The target is an addiction module component from Sphingomonas guangdongensis.

Target sequence: MAMLENFDRNDLARVLRHLRDAAEERRALDHEEAGTGVTDPEWPHGGSYADRLRTSIESSRRAVSDQQVLAAWQMTTGEAGDPDADLLIAEIERRNLDL

Starting nanobody, numbered sequentially along the chain: QVQLQESGGGLVQAGGSLRLSCAASGNILLIKTTGWYRQAPGKERELVASISFDDSTNYADSVKGRFTISRDNAKNTVYLQMNSLKPEDTAVYYCAAGRYYYPSGRTLTPEDWNYWGQGTQVTVSS

The predicted pose of the binder on its target:
């Protein structure tokens, strides 16, 4: 998979922001599914808060291409214990880019 | 997946030299650190040398001044130049690669490495 040649620090920040947003929403979804069970009464068309979270998570992840995830990884130091490094590795694994 | 292939092992007389190669293929952009381990019969694997993406290196005390690790990014290959070889250097040498960068001073264990080669035998005769 080819590296993006014009990927800069602003691109890195944008990638990390999208992935952090998805991770925060994933934690909220996990809490919701663990039985706190709050139904959004303003969603009368059969949608649920959990479904809105799933949609938002997918949207955040789709905003970042596979090539952008790998470029972000290349640009970071990848230091063990760095939250940004862990975030990127988790997404690389989720997308199966380690194949 | 990352695949690592070692080459360059063999039989050499004490005082001689060998150069080991570790060629990486697959998703090599995942690799931040590459290293060489060795394992003699009846002993645990020990880290011999490592090189990180920024070309920082680390060596076991037993090989300092005799072994040099280097990298050729164009060939996706890491080398271990072994000079002044001793019978005590006899072992199977393994290439290993890790996804993370490890700052200087951290002790690495075999569990810190994500990918391993199959090993190449180095035998140093008296």
């Amino acid at each position: 998979m080819a590296m993006l040649e014009n990927f800069d620090r602003n691109d890195l920040a944008r990638v990390l922001r999208h992935l952090r947003d998805a991770a925060e929403e994933r934690r909220a979804l996990d809490h919701e599914e663990a039985g706190t069970g709050v139904t959004d009464p303003e969603w009368p068309h059969g949608g649920s808060y959990a479904d809105r979270l799933r949609t938002s998570i997918e949207s955040s992840r789709r905003a970042v291409s596979d090539q952008q995830v790998l470029a972000a990884w290349q640009m970071t130091t990848g230091e063990a214990g760095d939250p940004d490094a862990d975030l990127l590795i988790a997404e690389i694994e989720r997308r199966n880019l380690d194949l | 997946q990352v695949q690592l292939q070692e080459s360059g092992g063999g039989l050499v007389q004490a005082g001689g030299s060998l150069r080991l190669s570790c060629a990486a293929s697959g998703n090599i952009l995942l690799i931040k650190t590459t290293g060489w381990y060795r394992q003699a019969p009846g002993k645990e694997r020990e880290l011999v040398a490592s090189i990180s993406f920024d070309d920082s290196t680390n060596y076991a005390d037993s090989v300092k001044g005799r072994f040099t690790i280097s990298r050729d990014n164009a060939k996706n290959t890491v080398y271990l130049q072994m000079n002044s070889l001793k019978p005590e250097d006899t072992a199977v040498y393994y290439c290993a690669a890790g996804r993370y960068y490890y700052p200087s001073g951290r002790t690495l264990t075999p569990e810190d490495w994500n990918y391993w080669g199959q090993g190449t035998q180095v035998t140093v005769s008296s």

Every structure here, and every gain, loss or tie, is computed rather than measured.

## Round 1

Problem: What follows from mutating the binder's L to D at position 30 in CDR1, with Y to H at position 100 and Y to D at position 101 in CDR3?

Solution: The variant scores far below the reference, here the starting design, and cannot be placed reliably. Originally, L30 touches target I92 and D98, while Y100 rests against target W73, A80, A85 and I89 and hydrogen-bonds to D86. Y101 lies against target E79. Acidic replacements near acidic partners may be repelled, but no mutation is tested alone.

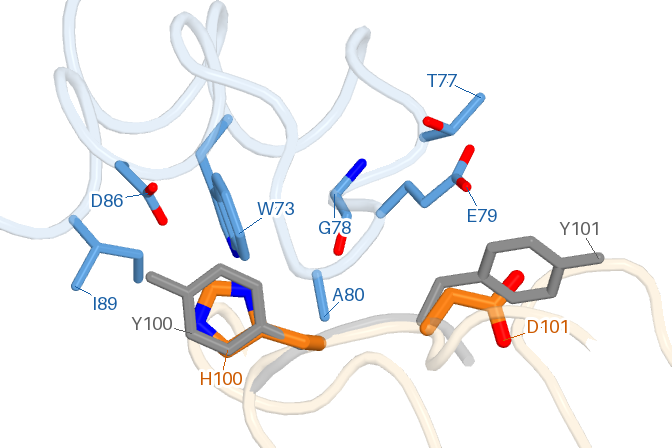
Y to H at position 100 and Y to D at position 101, overlaid on the earlier pose near target W73, E79 and D86, with old side chains gray, new ones orange and target residues blue. The close-ups each come from a single predicted structure, whose polar contacts are dashed; the text goes by what most predictions agree on, which may be fewer bonds.

## Round 2

Problem: How does L to Y at position 29, in CDR1, fare?

Solution: Predicted affinity falls, and the pose becomes uncertain. Binder L29 touches target M3, so the larger, more polar tyrosine may fit poorly beside the target's N-terminus.

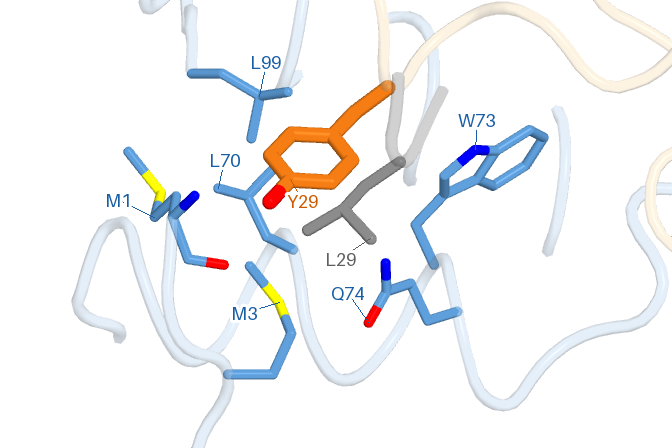
L to Y at position 29, near target M1, M3 and Q74.

## Round 3

Problem: What about L to M at position 29 with R to D at position 99, in CDR3?

Solution: Predicted affinity drops sharply, with no dependable pose. The reference's R99 touches target I89 and forms salt bridges with E93 and D98. Aspartate would plausibly turn that attraction into repulsion, though methionine at position 29 may share the blame.

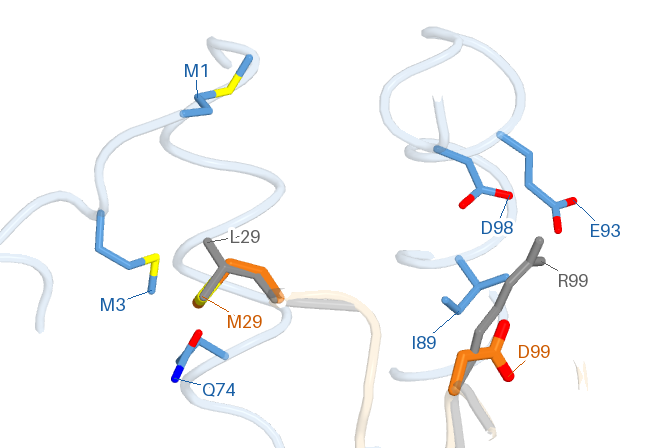
R to D at position 99 and L to M at position 29, overlaid on the earlier pose near target M3, E93 and D98.

## Round 4

Problem: What comes of L to I at position 30 with E to S at position 111, in CDR3?

Solution: The pair scores above the reference and replaces it. Binder I30 keeps the backbone hydrogen bond to target W73 and the contacts with I92 and D98, and now also nestles against W73. Position 111 makes no lasting contact either way. Isoleucine's branching may suit this hydrophobic patch, but removing a negative charge could also help against an acidic target.

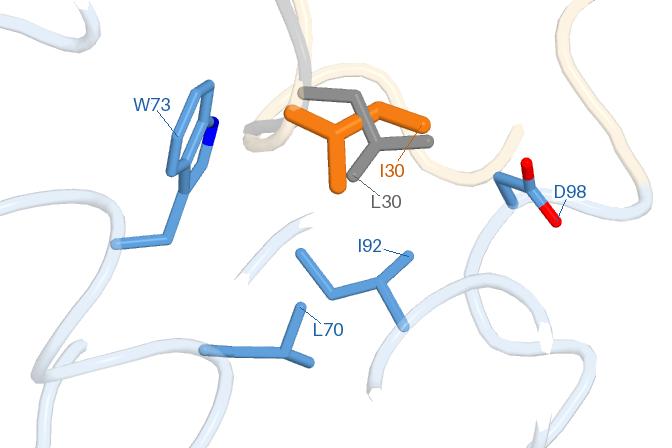
L to I at position 30, beside target W73, I92 and D98.

## Round 5

Problem: How does the design respond to L to F at position 29, F to K at position 53 in CDR2, and Y to R at position 102 in CDR3?

Solution: It lands far below the reference, without a trustworthy pose. In the reference, L29 now meets target M1 and Q74, F53 meets T77, and Y102 meets A80. Charged side chains may cover those small loop residues less well than rings do, although the individual effects are unknown.

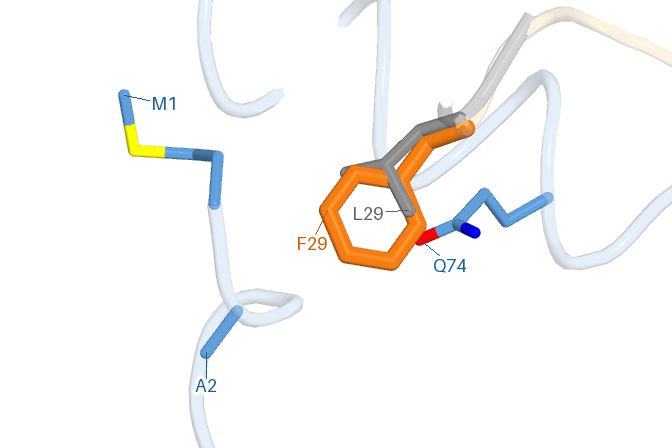
L to F at position 29, overlaid on the earlier pose near target M1, A2 and Q74.

## Round 6

Problem: What happens with N to D at position 27, in CDR1, and F to L at position 53?

Solution: Predicted affinity falls steeply, and no reliable pose emerges. Binder N27 hydrogen-bonds to the backbone of target L97 and L99. Aspartate lacks its donor group and brings negative charge near the target's acidic C-terminus. Leucine may also weaken the contact with target T77.

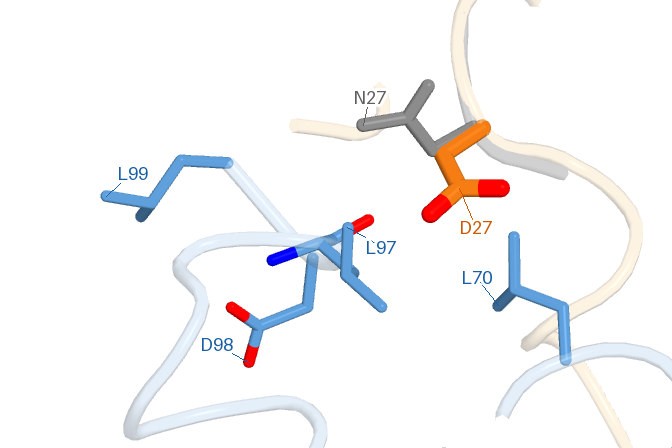
N to D at position 27, overlaid on the earlier pose near target L97, D98 and L99.

## Round 7

Problem: What results from D to G at position 55 in CDR2, Y to R at position 100, and N to D at position 114 in CDR3?

Solution: The variant scores below the reference, and its placement is uncertain. Binder D55 and N114 have no stable target contacts, so suspicion falls on losing the Y100 ring against target A85 and I89. Indirect effects of the other mutations remain possible.

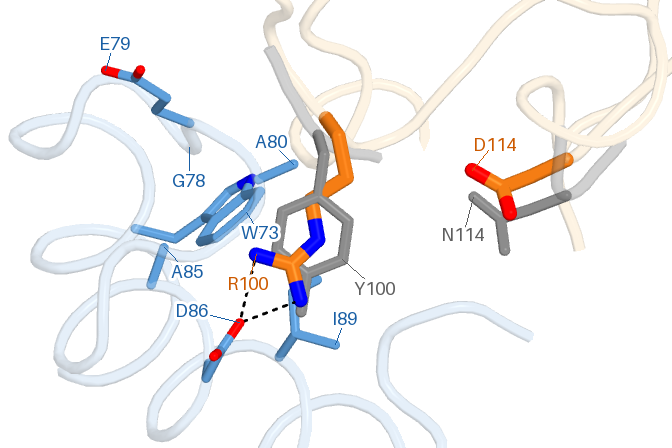
Y to R at position 100 and N to D at position 114, with target W73, A85, D86 and I89.

## Round 8

Problem: Does P to K at position 103, in CDR3, make a difference?

Solution: Predicted affinity is essentially unchanged, so the reference keeps proline. Both binder residues touch target E79, and lysine adds a salt bridge to it. Competition from water or the loss of proline's rigidity may offset that attraction.

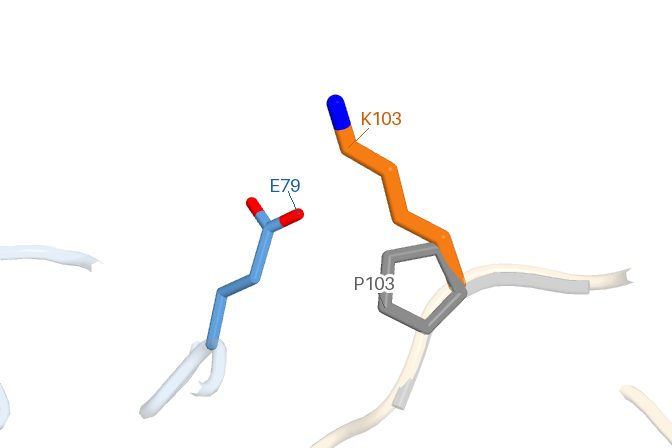
P to K at position 103, beside target E79.

## Round 9

Problem: How does N to F at position 27 compare?

Solution: Predicted affinity rises, and F27 joins the reference. The binder trades hydrogen bonds to the backbone of target L97 and L99 for ring contacts with L70, I92, L97 and D98. Binder I30 shifts from target D98 to I89, and binder R99 loses its salt bridge to D98. Covering this largely hydrophobic patch appears to be worth more than the polar bonds given up.

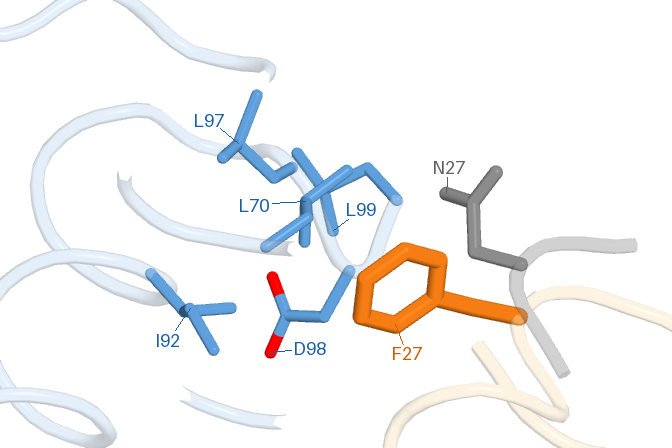
N to F at position 27, among target L70, I92, L97 and D98.

## Round 10

Problem: What is the effect of D to G at position 55, R to Y at position 99, and R to Y at position 106 in CDR3?

Solution: This variant scores above the reference, and all three mutations carry forward. Binder Y99 keeps the contact with target I89 and replaces the salt bridge to E93 with a hydrogen bond. Position 106 loses a marginal touch on target A80, and position 55 still has no lasting contact. Elsewhere, binder Y101 gains target T77 while binder F27 loses I92. Tyrosine may suit the mixed nonpolar and acidic surface facing position 99, but the credit cannot be divided.

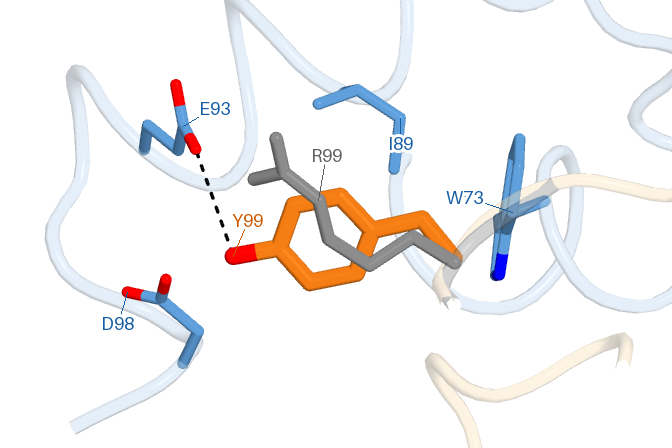
R to Y at position 99, near target I89, E93 and D98.

## Round 11

Problem: What does Y to R at position 100 do alone?

Solution: Predicted affinity plunges. Binder R100 forms a salt bridge with target D86, hydrogen-bonds to the backbone of G78 and E79, and still touches A80. However, it gives up tyrosine's contacts with A85 and I89. The new polar bonds apparently cannot replace a ring against that helix.

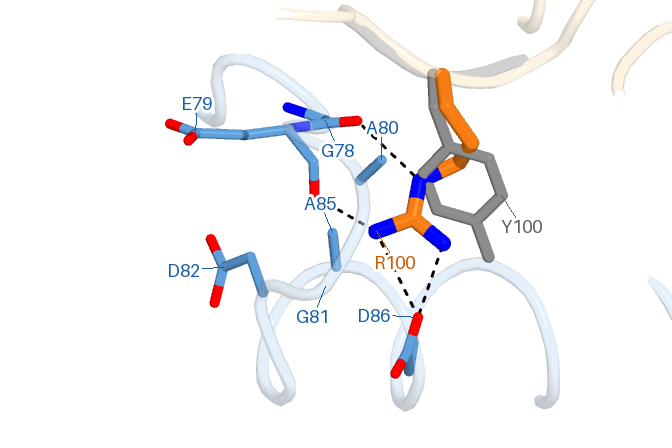
Y to R at position 100, near target G78, E79, A80 and D86.

## Round 12

Problem: What if F to N at position 27 and Y to R at position 99 restore the starting residues?

Solution: The result scores far below the reference. Binder N27 regains its hydrogen bonds to the backbone of target L97 and L99, and binder R99 its salt bridges to E93 and D98. Lost are the ring contacts at position 27, including target L70, and binder I30's contact with I89. Hydrophobic coverage again seems to matter more, although position 99's own share remains unknown.

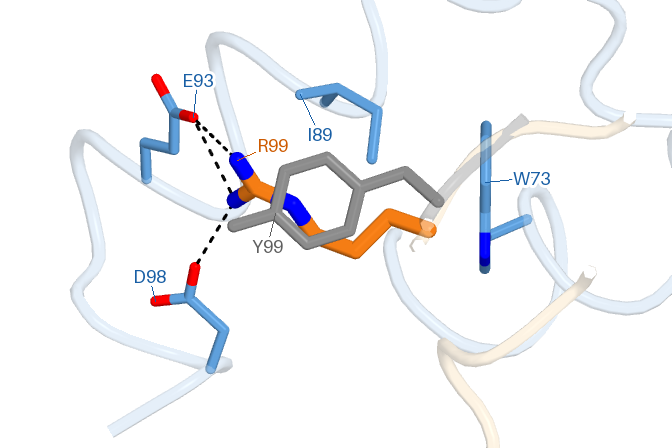
Y to R at position 99, near target I89, E93 and D98.

## Round 13

Problem: Where do F to V at position 53, Y to L at position 101, and Y to F at position 106 leave the design?

Solution: They leave it scoring below the reference. Binder V53 and L101 both lose touch with target T77, though L101 still meets E79 and keeps the backbone hydrogen bonds to G78 and A80. Position 106 stays out of steady contact. The smaller side chains probably leave T77 less covered, but none of the mutations is isolated.

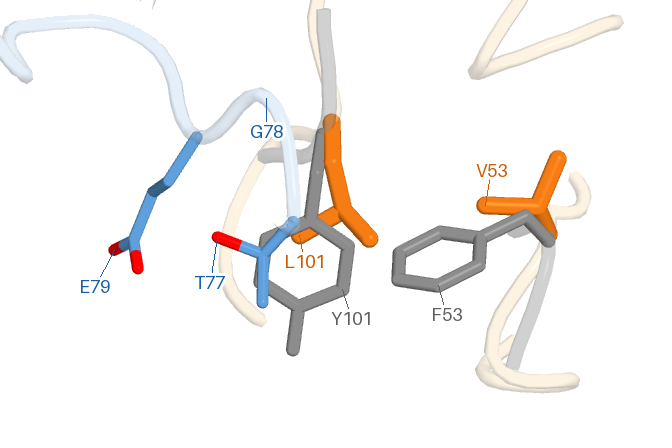
Y to L at position 101 and F to V at position 53, near target T77, G78 and E79.

## Round 14

Problem: How do L to F at position 29, Y to N at position 100, and Y to F at position 101 work together?

Solution: Predicted affinity falls a long way, and the pose is unresolved. Asparagine is probably too small and polar to replace binder Y100 against target A80, A85 and I89. Phenylalanine may also crowd target M1 and Q74 at position 29, while the effect of removing binder Y101's hydroxyl is unknown.

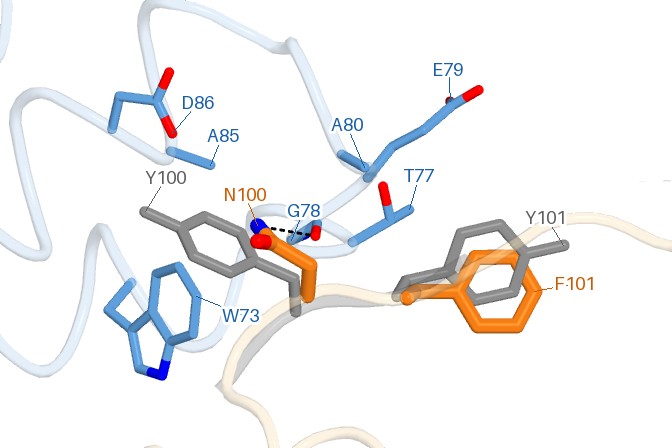
Y to N at position 100 and Y to F at position 101, near target T77, E79, A85 and D86.

## Round 15

Problem: What is the outcome of Y to H at position 100 alone?

Solution: It scores far below the reference. Binder H100 touches target A80 and hydrogen-bonds to the G78 backbone, but loses A85, I89 and the bond to D86. Binder I30 and Y101 also lose target I89 and T77, respectively, while binder F27 gains I92 and K32 gains G78. A ring alone seems insufficient without tyrosine's reach and hydrophobic surface.

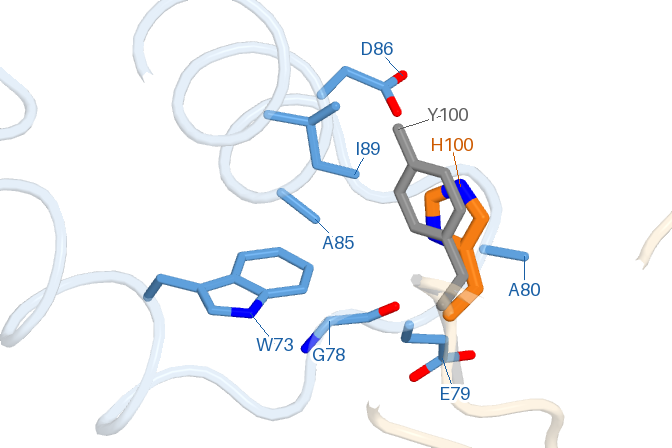
Y to H at position 100, near target G78, A80, D86 and I89.

## Round 16

Problem: What does Y to P at position 99 bring?

Solution: It brings a large fall in predicted affinity and no credible pose. Proline cannot reproduce binder Y99's hydrogen bond to target E93 and may not reach I89. Its constrained backbone could also distort CDR3 next to Y100.

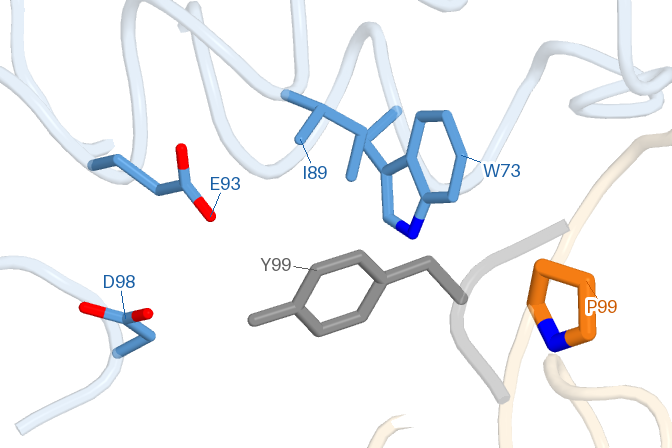
Y to P at position 99, overlaid on the earlier pose near target I89 and E93.

## Round 17

Problem: What follows from F to N at position 27, I to R at position 30, and Y to R at position 100?

Solution: The variant scores far below the reference and has no settled pose. Together, the mutations remove hydrophobic side chains from target L70, L97, A85 and I89. Rounds 9 and 11 already count against N27 and R100, so the separate effect of R30 is unclear.

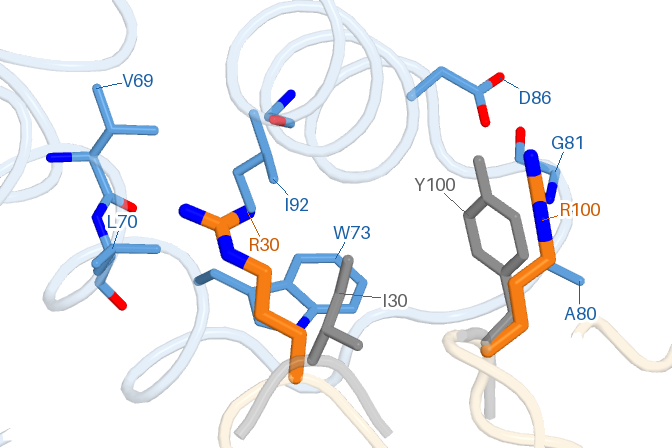
Y to R at position 100 and I to R at position 30, overlaid on the earlier pose near target W73, D86 and I92.

## The design and its target

The best design comes from round 10 and scores far above the start, with moderate confidence in its predicted interface. Its new residues are F27, I30, G55, Y99, Y106 and S111.

Final sequence: QVQLQESGGGLVQAGGSLRLSCAASGFILIIKTTGWYRQAPGKERELVASISFDGSTNYADSVKGRFTISRDNAKNTVYLQMNSLKPEDTAVYYCAAGYYYYPSGYTLTPSDWNYWGQGTQVTVSS

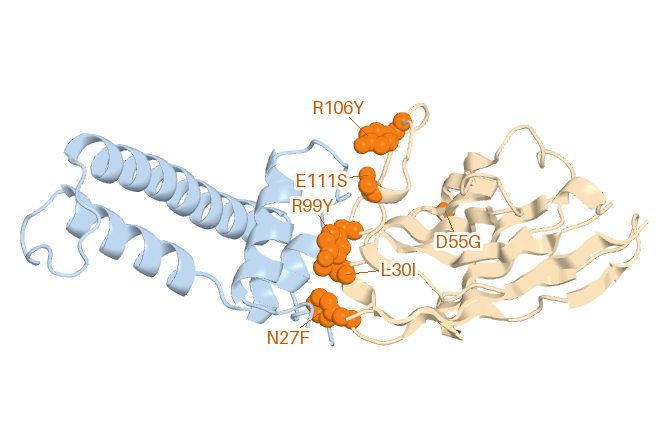
The whole final complex, with the target pale blue, the binder pale orange and side chains that differ from the start as orange spheres.

The predictions favor hydrophobic coverage from CDR1 and CDR3. The clearest preferences are phenylalanine at binder position 27, against target L70 and L97, and tyrosine at position 100, spanning target A80, A85 and I89 while hydrogen-bonding to D86. Binder I30 and Y99 also meet target I89, though each arrives alongside other mutations.

Around this core, the predictions support keeping leucine at position 29 and, less directly, aromatic residues at positions 53 and 101 beside target T77. Binder K32 and the backbone of Y101 supply hydrogen bonds to the target's backbone, and position 103 accepts proline or lysine.

The predictions disfavor tyrosine at position 29, proline at 99, and histidine or arginine at 100. Aspartate facing the target's acidic residues also looks risky, though it appears only in combinations. Despite the target's negative charge, a salt bridge is a poor trade here when it costs hydrophobic contact.